A nanobody against a helical face built around a tryptophan

The most distinctive residue of this site is a tryptophan, set on a helix among charged and polar neighbours. Its broad aromatic side chain offers a binder a greasy surface, while the residues around it offer charges and hydrogen bonds. The target is the NACHT-NTPase and P-loop NTPases N-terminal domain-containing protein from Nostocales, and the sequence used may be one domain of it. The binder is a nanobody, a single antibody domain that usually recognises its partner through three loops, CDR1, CDR2 and CDR3. Structures and outcomes alike are computed: binding is judged from predicted models of the complex, not measured.

Target sequence: MEPTTMTATAIGSLLLVKIGEGAATEVGKQVFEKFKKLLSPLLHEKAKKLLSLLRIKLPNAAKAIEQAPELPLDMNTIEVELQTAIQSDDELANAVWEIDKVVKEDPELTQAVTELVDDIKSQPSGKQNFTNFIEKVVNLVQGTGASINIDKQDIHF

Starting nanobody: QVQLQESGGGLVQAGGSLRLSCAASGRDVNLKIAGWFRKAPGKEREFVAAIQLSFDNPYYADSVKGRFAFSRDNAKNTVYLQMNSLKPEDTAVYYCVAKERFTLDVENEGVWDYWGQGTQVTVSS

Predicted structure:
């Protein structure tokens, strides 16, 4: 079992918000607007709070997050740094806790953050492709229920 | 030196409710987080819920979210777990836990400083 999923969720949420604040000319406009609607005002509020604390308390982690995707993001290193810092910083710990609560109360957001974290960890030193990520997430939250069992029939002759 | 004392367990029909209590004594210790774990027969102990005491911020396992609710009585150093819409799979020994320093790793049994003795909850069908 991983040491903590709240830390990864918090970092993933910061990146998700950053992606939504960018210009995504390579995805279709409709797809990007659907992606942005996943990002509630409350999530933006909590993400801004956490990032402001990181700039003061963990400036190298904040810089790494802010430089994605232009530079590769080492999720595991940032995760360890944050896990260590929250042991002695209640304000930072509460900011992480609050983001996790916002995410966990929203199943679509949970799915999006989980997919982003998984994608980044699967390519730790590789270039991230947020265009493909945005398309994947929009399809997943709008209903991978559109994944269709049309070829699953009882073939009896 | 903190002692945690649970109460409120018992037998209840499916769909019913119980309220667990956990009182802390040794009150000069600044507890930052409290929580609940449960152990069902044949299963590993699992996380149920935690609350950040300074900020009154509860957090729930997916299996109980929407059915269980944390509350507290600040004057009595007591936290409560209101358990509604109980199911037979909620049958377990419930343990109160607490910690002096905050941790995000709440689902890890090993991070908790103090454990209660446990109270049995049995949900019959």
């Amino acid at each position: 079992m991983e040491p903590t999923t709240m830390t990864a969720t918090a970092i993933g949420s910061l990146l998700l918000v950053k992606i939504g604040e960018g210009a995504a000319t390579e995805v279709g406009k409709q797809v990007f607007e659907k992606f942005k609607k996943l990002l509630s005002p409350l999530l933006h509020e909590k993400a801004k709070k956490l990032l402001s604390l990181l700039r003061i308390k963990l400036p190298n982690a904040a810089k790494a997050i802010e430089q994605a995707p232009e530079l590769p993001l080492d999720m595991n290193t940032i995760e360890v740094e944050l896990q260590t810092a929250i042991q002695s910083d209640d304000e930072l710990a509460n900011a992480v806790w609050e983001i996790d609560k916002v995410v966990k109360e929203d199943p679509e957001l949970t799915q999006a953050v989980t997919e982003l974290v998984d994608d980044i960890k699967s390519q730790p030193s590789g270039k991230q492709n947020f265009t493909n990520f945005i398309e994947k997430v929009v399809n997943l939250v709008q209903g991978t229920g559109a994944s269709i069992n049309i070829d699953k029939q009882d073939i009896h002759f | 030196q903190v002692q945690l004392q649970e109460s409120g367990g018992g037998l209840v029909q499916a769909g019913g409710s119980l309220r667990l209590s956990c009182a802390a004594s040794g009150r000069d210790v600044n507890l930052k987080i409290a929580g609940w774990f449960r152990k069902a027969p044949g299963k590993e102990r699992e996380f149920v819920a935690a609350i950040q005491l300074s900020f009154d911020n509860p957090y729930y396992a997916d299996s109980v979210k929407g059915r269980f609710a944390f509350s507290r009585d600040n004057a009595k150093n007591t936290v409560y777990l209101q358990m509604n819409s109980l199911k037979p799979e909620d049958t377990a020994v419930y343990y109160c836990v607490a910690k002096e320093r905050f941790t995000l790793d709440v689902e890890n049994e090993g991070v908790w400083d103090y454990w209660g003795q446990g109270t049995q909850v049995t949900v019959s069908s």

Residues are numbered sequentially along each chain. On the target, the tryptophan is Trp97. Near it are the nonpolar Ile86, Ala93 and Val96, the acids Asp90, Glu91, Glu98, Asp100 and Glu105, and the bases Lys101 and Lys104. Thr5 and Met6 add a loop at the edge. The starting nanobody has no reliable predicted placement here, so its own contacts cannot be read.

The first mutant carries methionine in place of Ala34 in CDR1, leucine in place of Ile51 in CDR2 and tyrosine in place of Asp105 in CDR3. It is predicted to strengthen binding and becomes the best design so far. In its model the binder's Tyr105 hydrogen-bonds to the target's Gln83, Leu51 only grazes Trp97, and Met34 has no steady contact. Tyrosine brings an aromatic ring and removes a negative charge, which may help beside a site rich in acids, but the three mutations cannot be separated.

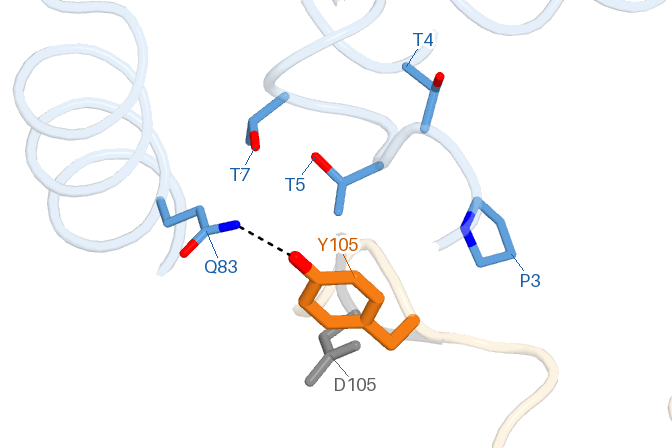
Tyrosine in place of the binder's Asp105, with the old side chain gray, the new one orange and target residues, including Gln83, blue. These views use one predicted model apiece and draw its polar contacts as dashes; only those that persist from model to model count as bonds in the text.

The next mutant has alanine in place of Asn57 in CDR2 and serine in place of Phe102 in CDR3. Predicted binding is greatly reduced, and the best design so far stands. There, Asn57 hydrogen-bonds to the target's Asn94, Glu98 and Lys101, while Phe102 lies against Ala93 and Trp97. The mutant has no dependable placement. Alanine cannot replace the side-chain hydrogen bonds and serine offers little nonpolar surface, so either loss could contribute.

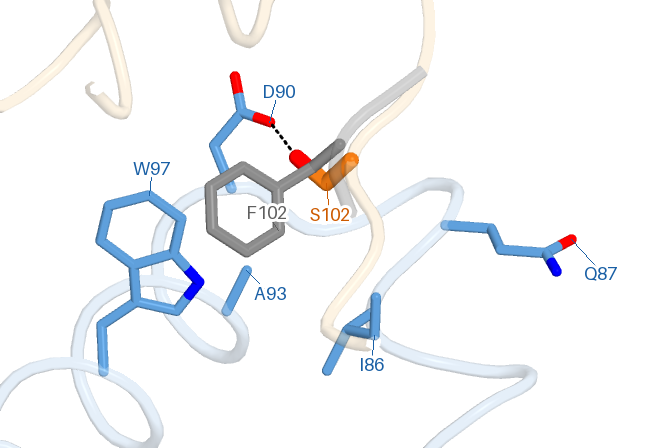
Serine in place of the binder's Phe102, near the target's Asp90, Ala93 and Trp97.

Another mutant combines tyrosine in place of Ser54 in CDR2 with glutamate in place of Phe102. It is predicted to weaken binding severely and is not kept. Ser54 is a small residue that touches the target's Asp90 and hydrogen-bonds to it; Phe102 covers Ala93 and Trp97. No trustworthy pose remains to show what replaces these contacts. A likely factor is glutamate's negative charge, poorly suited to a nonpolar patch with Asp90 nearby, though the bulkier Tyr54 may matter too.

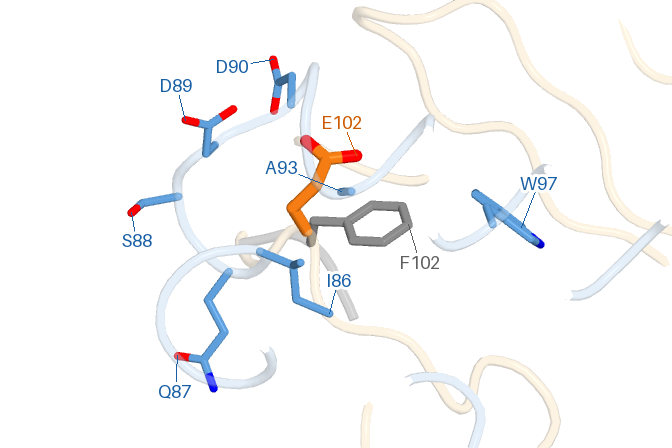
Glutamate in place of the binder's Phe102, laid onto the earlier design's pose, near the target's Asp90, Ala93 and Trp97.

Aspartate in place of Phe55 in CDR2 is then paired with methionine in place of Leu104 in CDR3. Predicted binding falls sharply, so neither mutation is carried forward. Phe55 rests on the target's Asp90, Glu91 and Asn94, and Leu104 on Met6, Ile86 and Val96. The mutant's placement is too uncertain to read. Aspartate would put a negative charge beside two acids, a plausible reason for the loss, but the share due to Met104 is unknown.

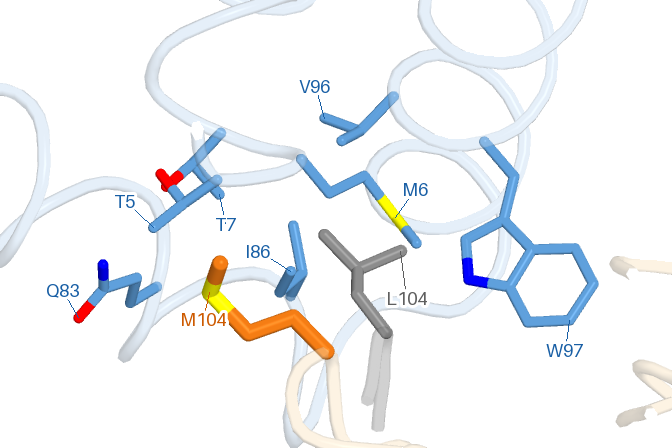
Methionine in place of the binder's Leu104, near the target's Met6, Ile86, Val96 and Trp97.

Next come leucine in place of Ser54 and alanine in place of Tyr105. This mutant is predicted to bind less well, by a clear but not extreme margin, and the best design so far is unchanged. Ser54 bonds to the target's Asp90 and Tyr105 to its Gln83. Neither new side chain can form a hydrogen bond, which may explain the result, although the new contacts cannot be read with confidence.

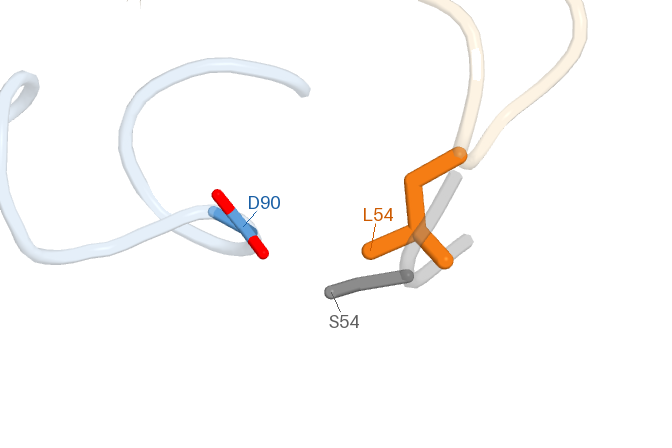
Leucine in place of the binder's Ser54, beside the target's Asp90.

A triple mutant has threonine in place of Asn57, arginine in place of Pro58 and tyrosine in place of Arg101. The first two positions are in CDR2, the third in CDR3. Predicted binding is much reduced, and the mutations are dropped. Asn57 holds its three hydrogen-bond partners, Pro58 bonds to the target's Lys101 through its backbone, and Arg101 bonds to Gln87. With no reliable new pose, blame cannot be divided; one possible cost is the positive charge of Arg58 near Lys101.

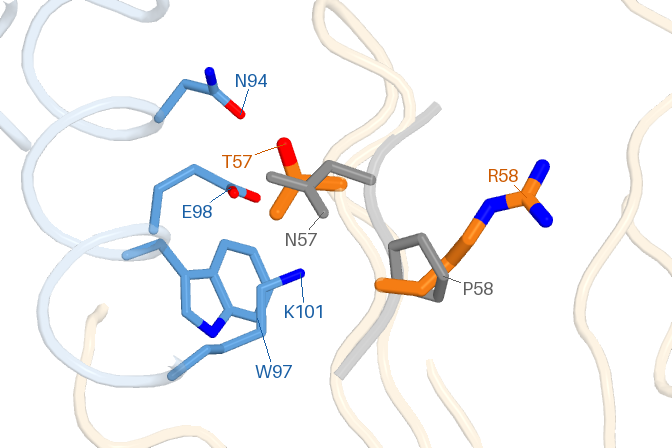
Threonine in place of the binder's Asn57 and arginine in place of Pro58, laid onto the earlier design's pose, near the target's Asn94, Glu98 and Lys101.

Asparagine in place of Leu31 in CDR1 now joins leucine in place of Gln52 in CDR2. The pair is predicted to strengthen binding, and both are carried forward in a new best design so far. Gln52 had touched the target's Asn94 and Trp97 and hydrogen-bonded to the backbone of Asp90. Leu52 gives up that bond but keeps both packing contacts. Its nonpolar side chain may suit Trp97 better, yet Asn31, which has no steady target contact, arrives at the same time and could also contribute.

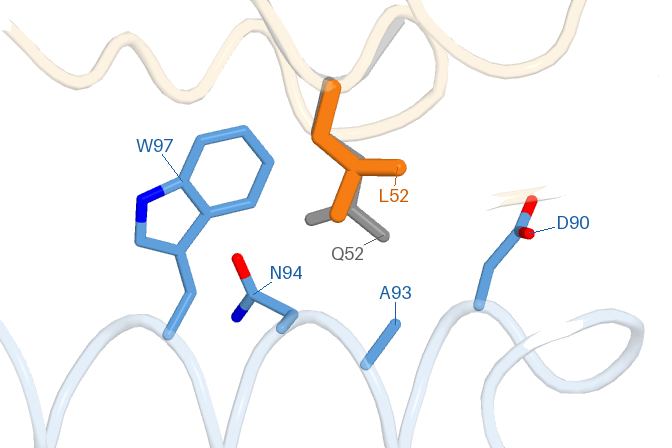
Leucine in place of the binder's Gln52, near the target's Asp90, Asn94 and Trp97.

At the same CDR2 position, tryptophan in place of Leu52 is tested along with glycine in place of Asn108 in CDR3. Predicted binding is far weaker, and Leu52 and Asn108 stay. Leu52 packs against the target's Asn94 and Trp97; Asn108 makes no steady contact. The mutant cannot be placed with confidence. Tryptophan may simply be too large for the space leucine fills, but glycine, which can loosen a loop, is not ruled out.

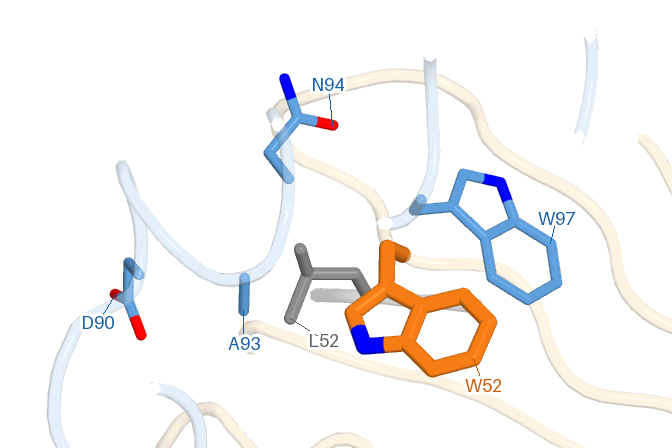
Tryptophan in place of the binder's Leu52, near the target's Asn94 and Trp97.

In CDR3, tryptophan in place of Phe102 is combined with tyrosine in place of Leu104. The mutant is predicted to weaken binding plainly, though not drastically, and is set aside. Here the pose is readable and the contacts seem to grow. Where Phe102 covers the target's Ile86, Ala93 and Trp97, Trp102 adds Met6 and a backbone hydrogen bond to Gln87. Tyr104 keeps Leu104's contacts with Met6 and Ile86, and also packs on and hydrogen-bonds to Gln83. These contacts do not explain the loss.

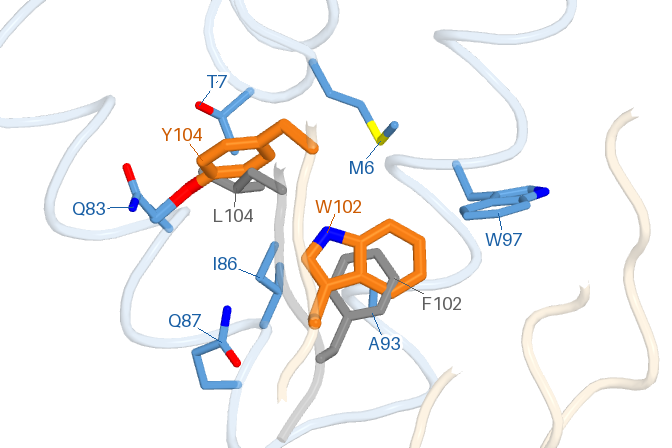
Tryptophan in place of the binder's Phe102 and tyrosine in place of Leu104, near the target's Met6, Gln83, Ile86 and Trp97.

Tyrosine in place of Asn57, alanine in place of Phe102 and phenylalanine in place of Asn108 form the next mutant. Its predicted binding is drastically reduced, leaving the best design so far in place. Asn57 supplies the hydrogen bonds to Asn94, Glu98 and Lys101, Phe102 the cover over Ile86, Ala93 and Trp97, and Asn108 no steady contact. No reliable pose survives. Alanine's small side chain leaves much of the phenylalanine's surface unreplaced, a probable part of the loss.

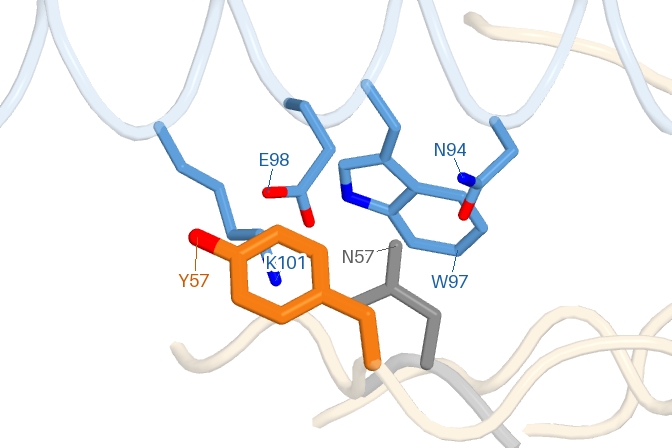
Tyrosine in place of the binder's Asn57, laid onto the earlier design's pose, near the target's Asn94, Trp97, Glu98 and Lys101.

Proline in place of Phe55 is then tried with aspartate in place of Glu107 in CDR3. Predicted binding again drops heavily, and neither mutation is retained. Phe55 lies on the target's Asp90, Glu91 and Asn94, while Glu107 makes only marginal contact with Lys104. The new placement is unreliable. Losing the aromatic ring may matter more than shortening an acid that does little, but the pair does not prove it.

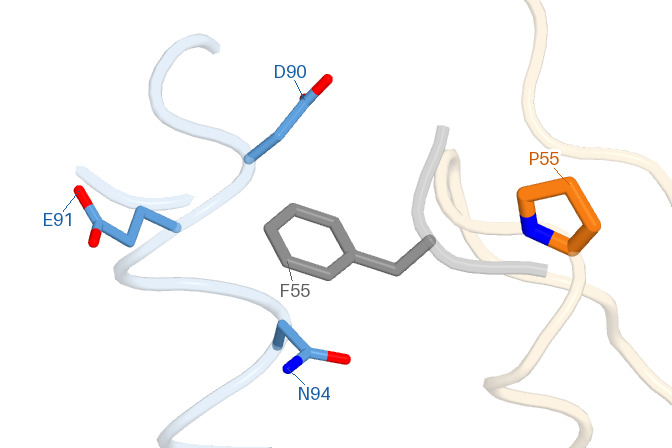
Proline in place of the binder's Phe55, laid onto the earlier design's pose, near the target's Asp90, Glu91 and Asn94.

Two CDR2 mutations follow: leucine in place of Asn57 and phenylalanine in place of Tyr59. Together they are predicted to weaken binding greatly, and the parent residues remain. Besides Asn57's hydrogen bonds, the parent has Tyr59 packed on the target's Trp97, Lys101 and Lys104 and hydrogen-bonded to Lys104. The mutant offers no readable interface. Both replacements remove side-chain hydrogen-bonding ability, which plausibly hurts, without showing which loss counts more.

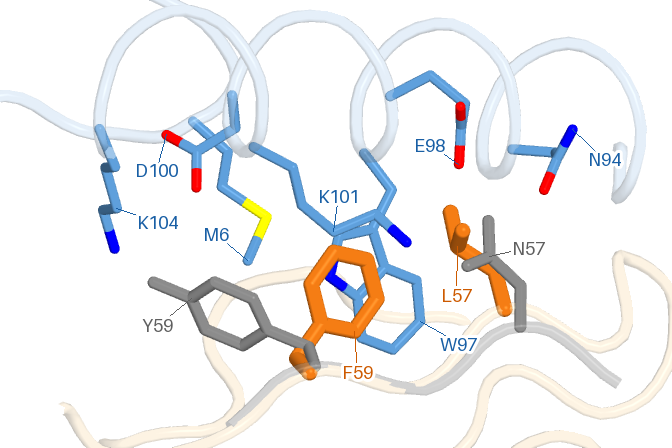
Leucine in place of the binder's Asn57 and phenylalanine in place of Tyr59, laid onto the earlier design's pose, near the target's Trp97, Glu98, Lys101 and Lys104.

Lysine in place of Ala50 in CDR2 is paired with methionine in place of Phe102. Predicted binding is very much weaker, so the mutant is discarded. Ala50 sits against the target's Trp97, and Phe102 covers Ile86, Ala93 and the same tryptophan. No confident arrangement replaces them. Lysine is long and charged where alanine is small and nonpolar, a reasonable suspect, while methionine removes an aromatic ring.

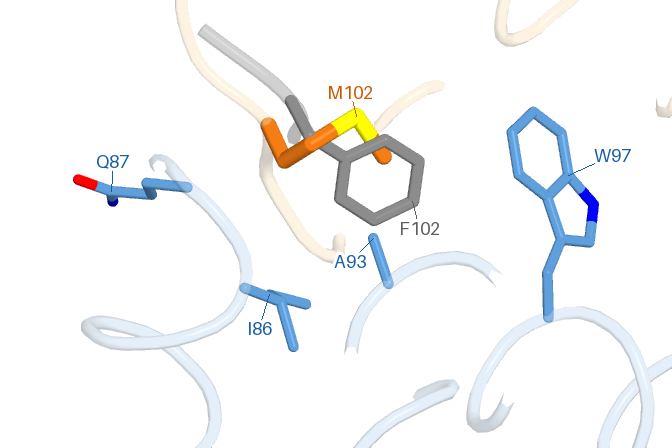
Methionine in place of the binder's Phe102, laid onto the earlier design's pose, near the target's Ile86, Ala93 and Trp97.

A single mutation comes next: alanine in place of Lys99 in CDR3. It is predicted to strengthen binding by a large margin and gives a new best design so far. Neither Lys99 nor Ala99 has a steady target contact. Elsewhere, Asn57 gains packing and a backbone hydrogen bond with Trp97, and Phe102 gains a backbone hydrogen bond to Gln87. Against that, Ser54 loses its bond to Asp90, Tyr59 its bond to Lys104, and Leu104 its packing on Ile86. This mixed exchange does not account for so large a gain; any benefit from removing the charge must be indirect.

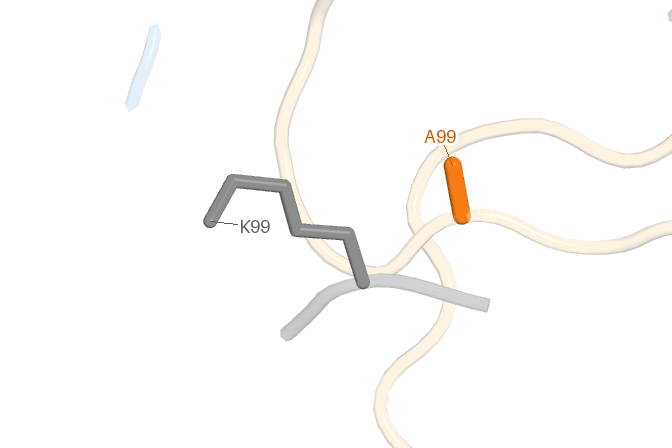
Alanine in place of the binder's Lys99, with no target residue close enough to be drawn.

Lysine in place of Asn57 is also tested alone. Predicted binding is far poorer, and Asn57 is kept. In the parent it bonds to the target's Asn94, Glu98 and Lys101, and meets Trp97 through packing and a backbone hydrogen bond. The mutant has no dependable pose, but the loss belongs to this one mutation. Repulsion between the new positive charge and Lys101 is a likely contributor, even with Glu98 nearby.

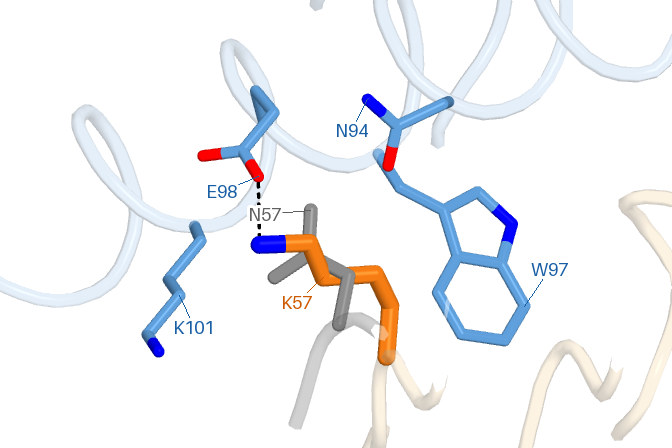
Lysine in place of the binder's Asn57, near the target's Asn94, Trp97, Glu98 and Lys101.

Leucine in place of Ala50, glutamate in place of Phe55 and glutamine in place of Arg101 are combined next. The mutant is predicted to bind far less well, and none of the three is carried forward. Ala50 touches the target's Trp97, Phe55 spans Asp90, Glu91 and Asn94, and Arg101 now packs on Gln87. The replacement contacts are unreadable. Glutamate beside two acids is an evident electrostatic risk, but the other mutations may share the cost.

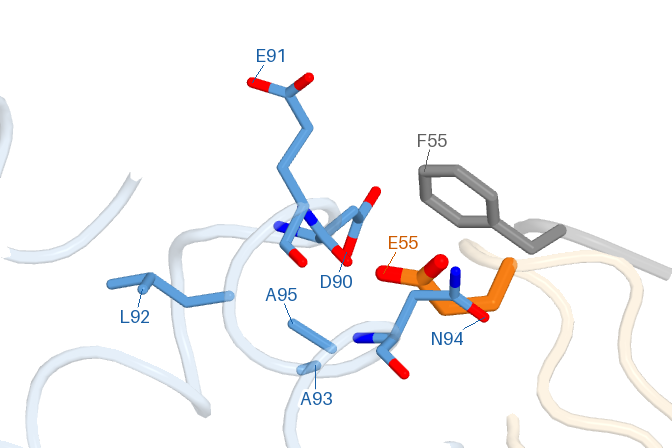
Glutamate in place of the binder's Phe55, laid onto the earlier design's pose, near the target's Asp90, Glu91 and Asn94.

Serine in place of Phe102 returns, this time alone. Predicted binding is strongly reduced, so Phe102 stays. Ser102 still touches the target's Ile86 and gains a hydrogen bond to Asp90, but loses Ala93, Trp97 and the backbone bond to Gln87. Tyr59 and Leu104 pick up some contacts while Ser54, Asn57 and Leu104 lose others. The new polar bond seems not to repay the lost nonpolar cover.

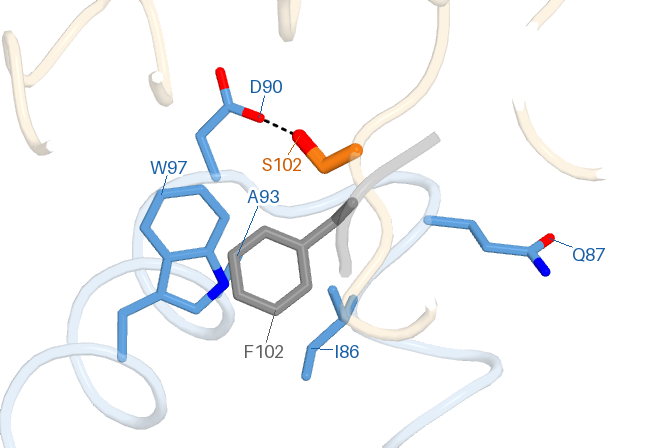
Serine in place of the binder's Phe102, near the target's Ile86, Asp90, Ala93 and Trp97.

Valine in place of Leu52 is joined to leucine in place of Phe102. This mutant too is predicted to weaken binding by a large margin, and the parent is retained. Leu52 packs on the target's Asn94 and Trp97; Phe102 covers Ile86, Ala93 and Trp97 and bonds to Gln87 through its backbone. The new pose is not reliable. Both replacements are nonpolar, so greasiness alone appears insufficient; the smaller valine and the missing aromatic ring may each cost something.

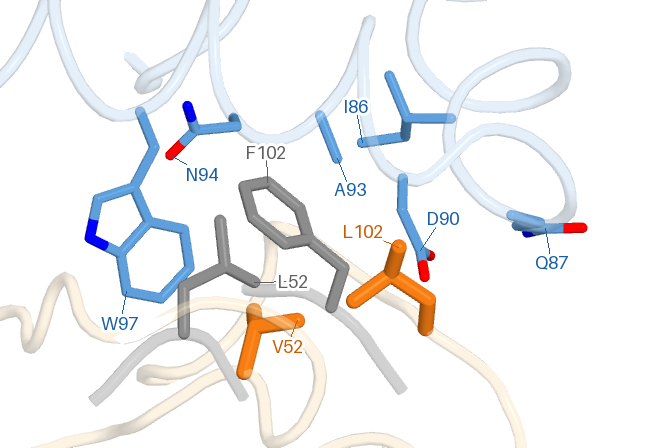
Valine in place of the binder's Leu52 and leucine in place of Phe102, near the target's Ile86, Asn94 and Trp97.

With the series complete, the overall best is the mutant with alanine in place of Lys99, which also carries Asn31, Met34, Leu51, Leu52 and Tyr105. Its predicted binding is far stronger than the start's, and its modelled placement is confident.

Final nanobody: QVQLQESGGGLVQAGGSLRLSCAASGRDVNNKIMGWFRKAPGKEREFVAALLLSFDNPYYADSVKGRFAFSRDNAKNTVYLQMNSLKPEDTAVYYCVAAERFTLYVENEGVWDYWGQGTQVTVSS

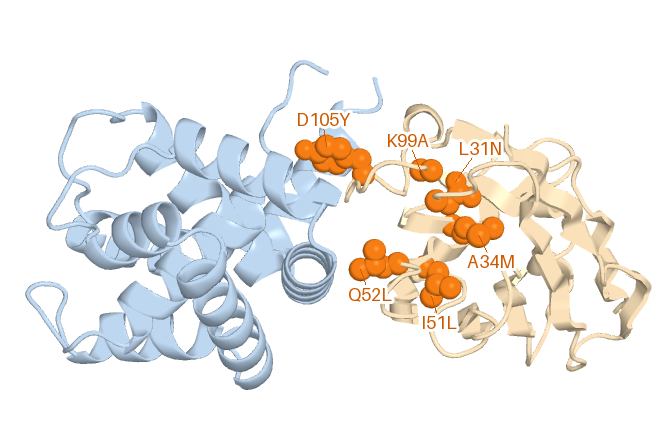
The whole final complex, with the target pale blue, the binder pale orange and the side chains that differ from the start shown as orange spheres.

What the predictions favor is a nonpolar centre over the target's Trp97 with a polar rim. Phe102 is the clearest centre: serine alone is costly there, and every other replacement tried lost ground in combination, even the aromatic tryptophan. Asn57 is the clearest polar position: lysine alone is costly, and alanine, threonine, tyrosine and leucine all appear in weakened combinations. Leu52 and a small Ala50 also meet Trp97, and Leu104 spans Met6, Val96, Trp97 and Asp100; changes at these three were tested only alongside others.

Around them, an aromatic residue at 55 suits Asp90, Glu91 and Asn94, and acids there are best avoided. Small Ser54 sits against Asp90, and Tyr105 meets Met6. Lys32 and Lys65 pair with Asp90 and Glu105, a sensible use of positive charge, though neither was varied. Alanine is strongly favored over lysine at 99, for reasons the contacts leave open. For a new binder, the predictions favor keeping Phe102 and Asn57, matching charge to the nearest target residue, and testing doubtful positions one at a time.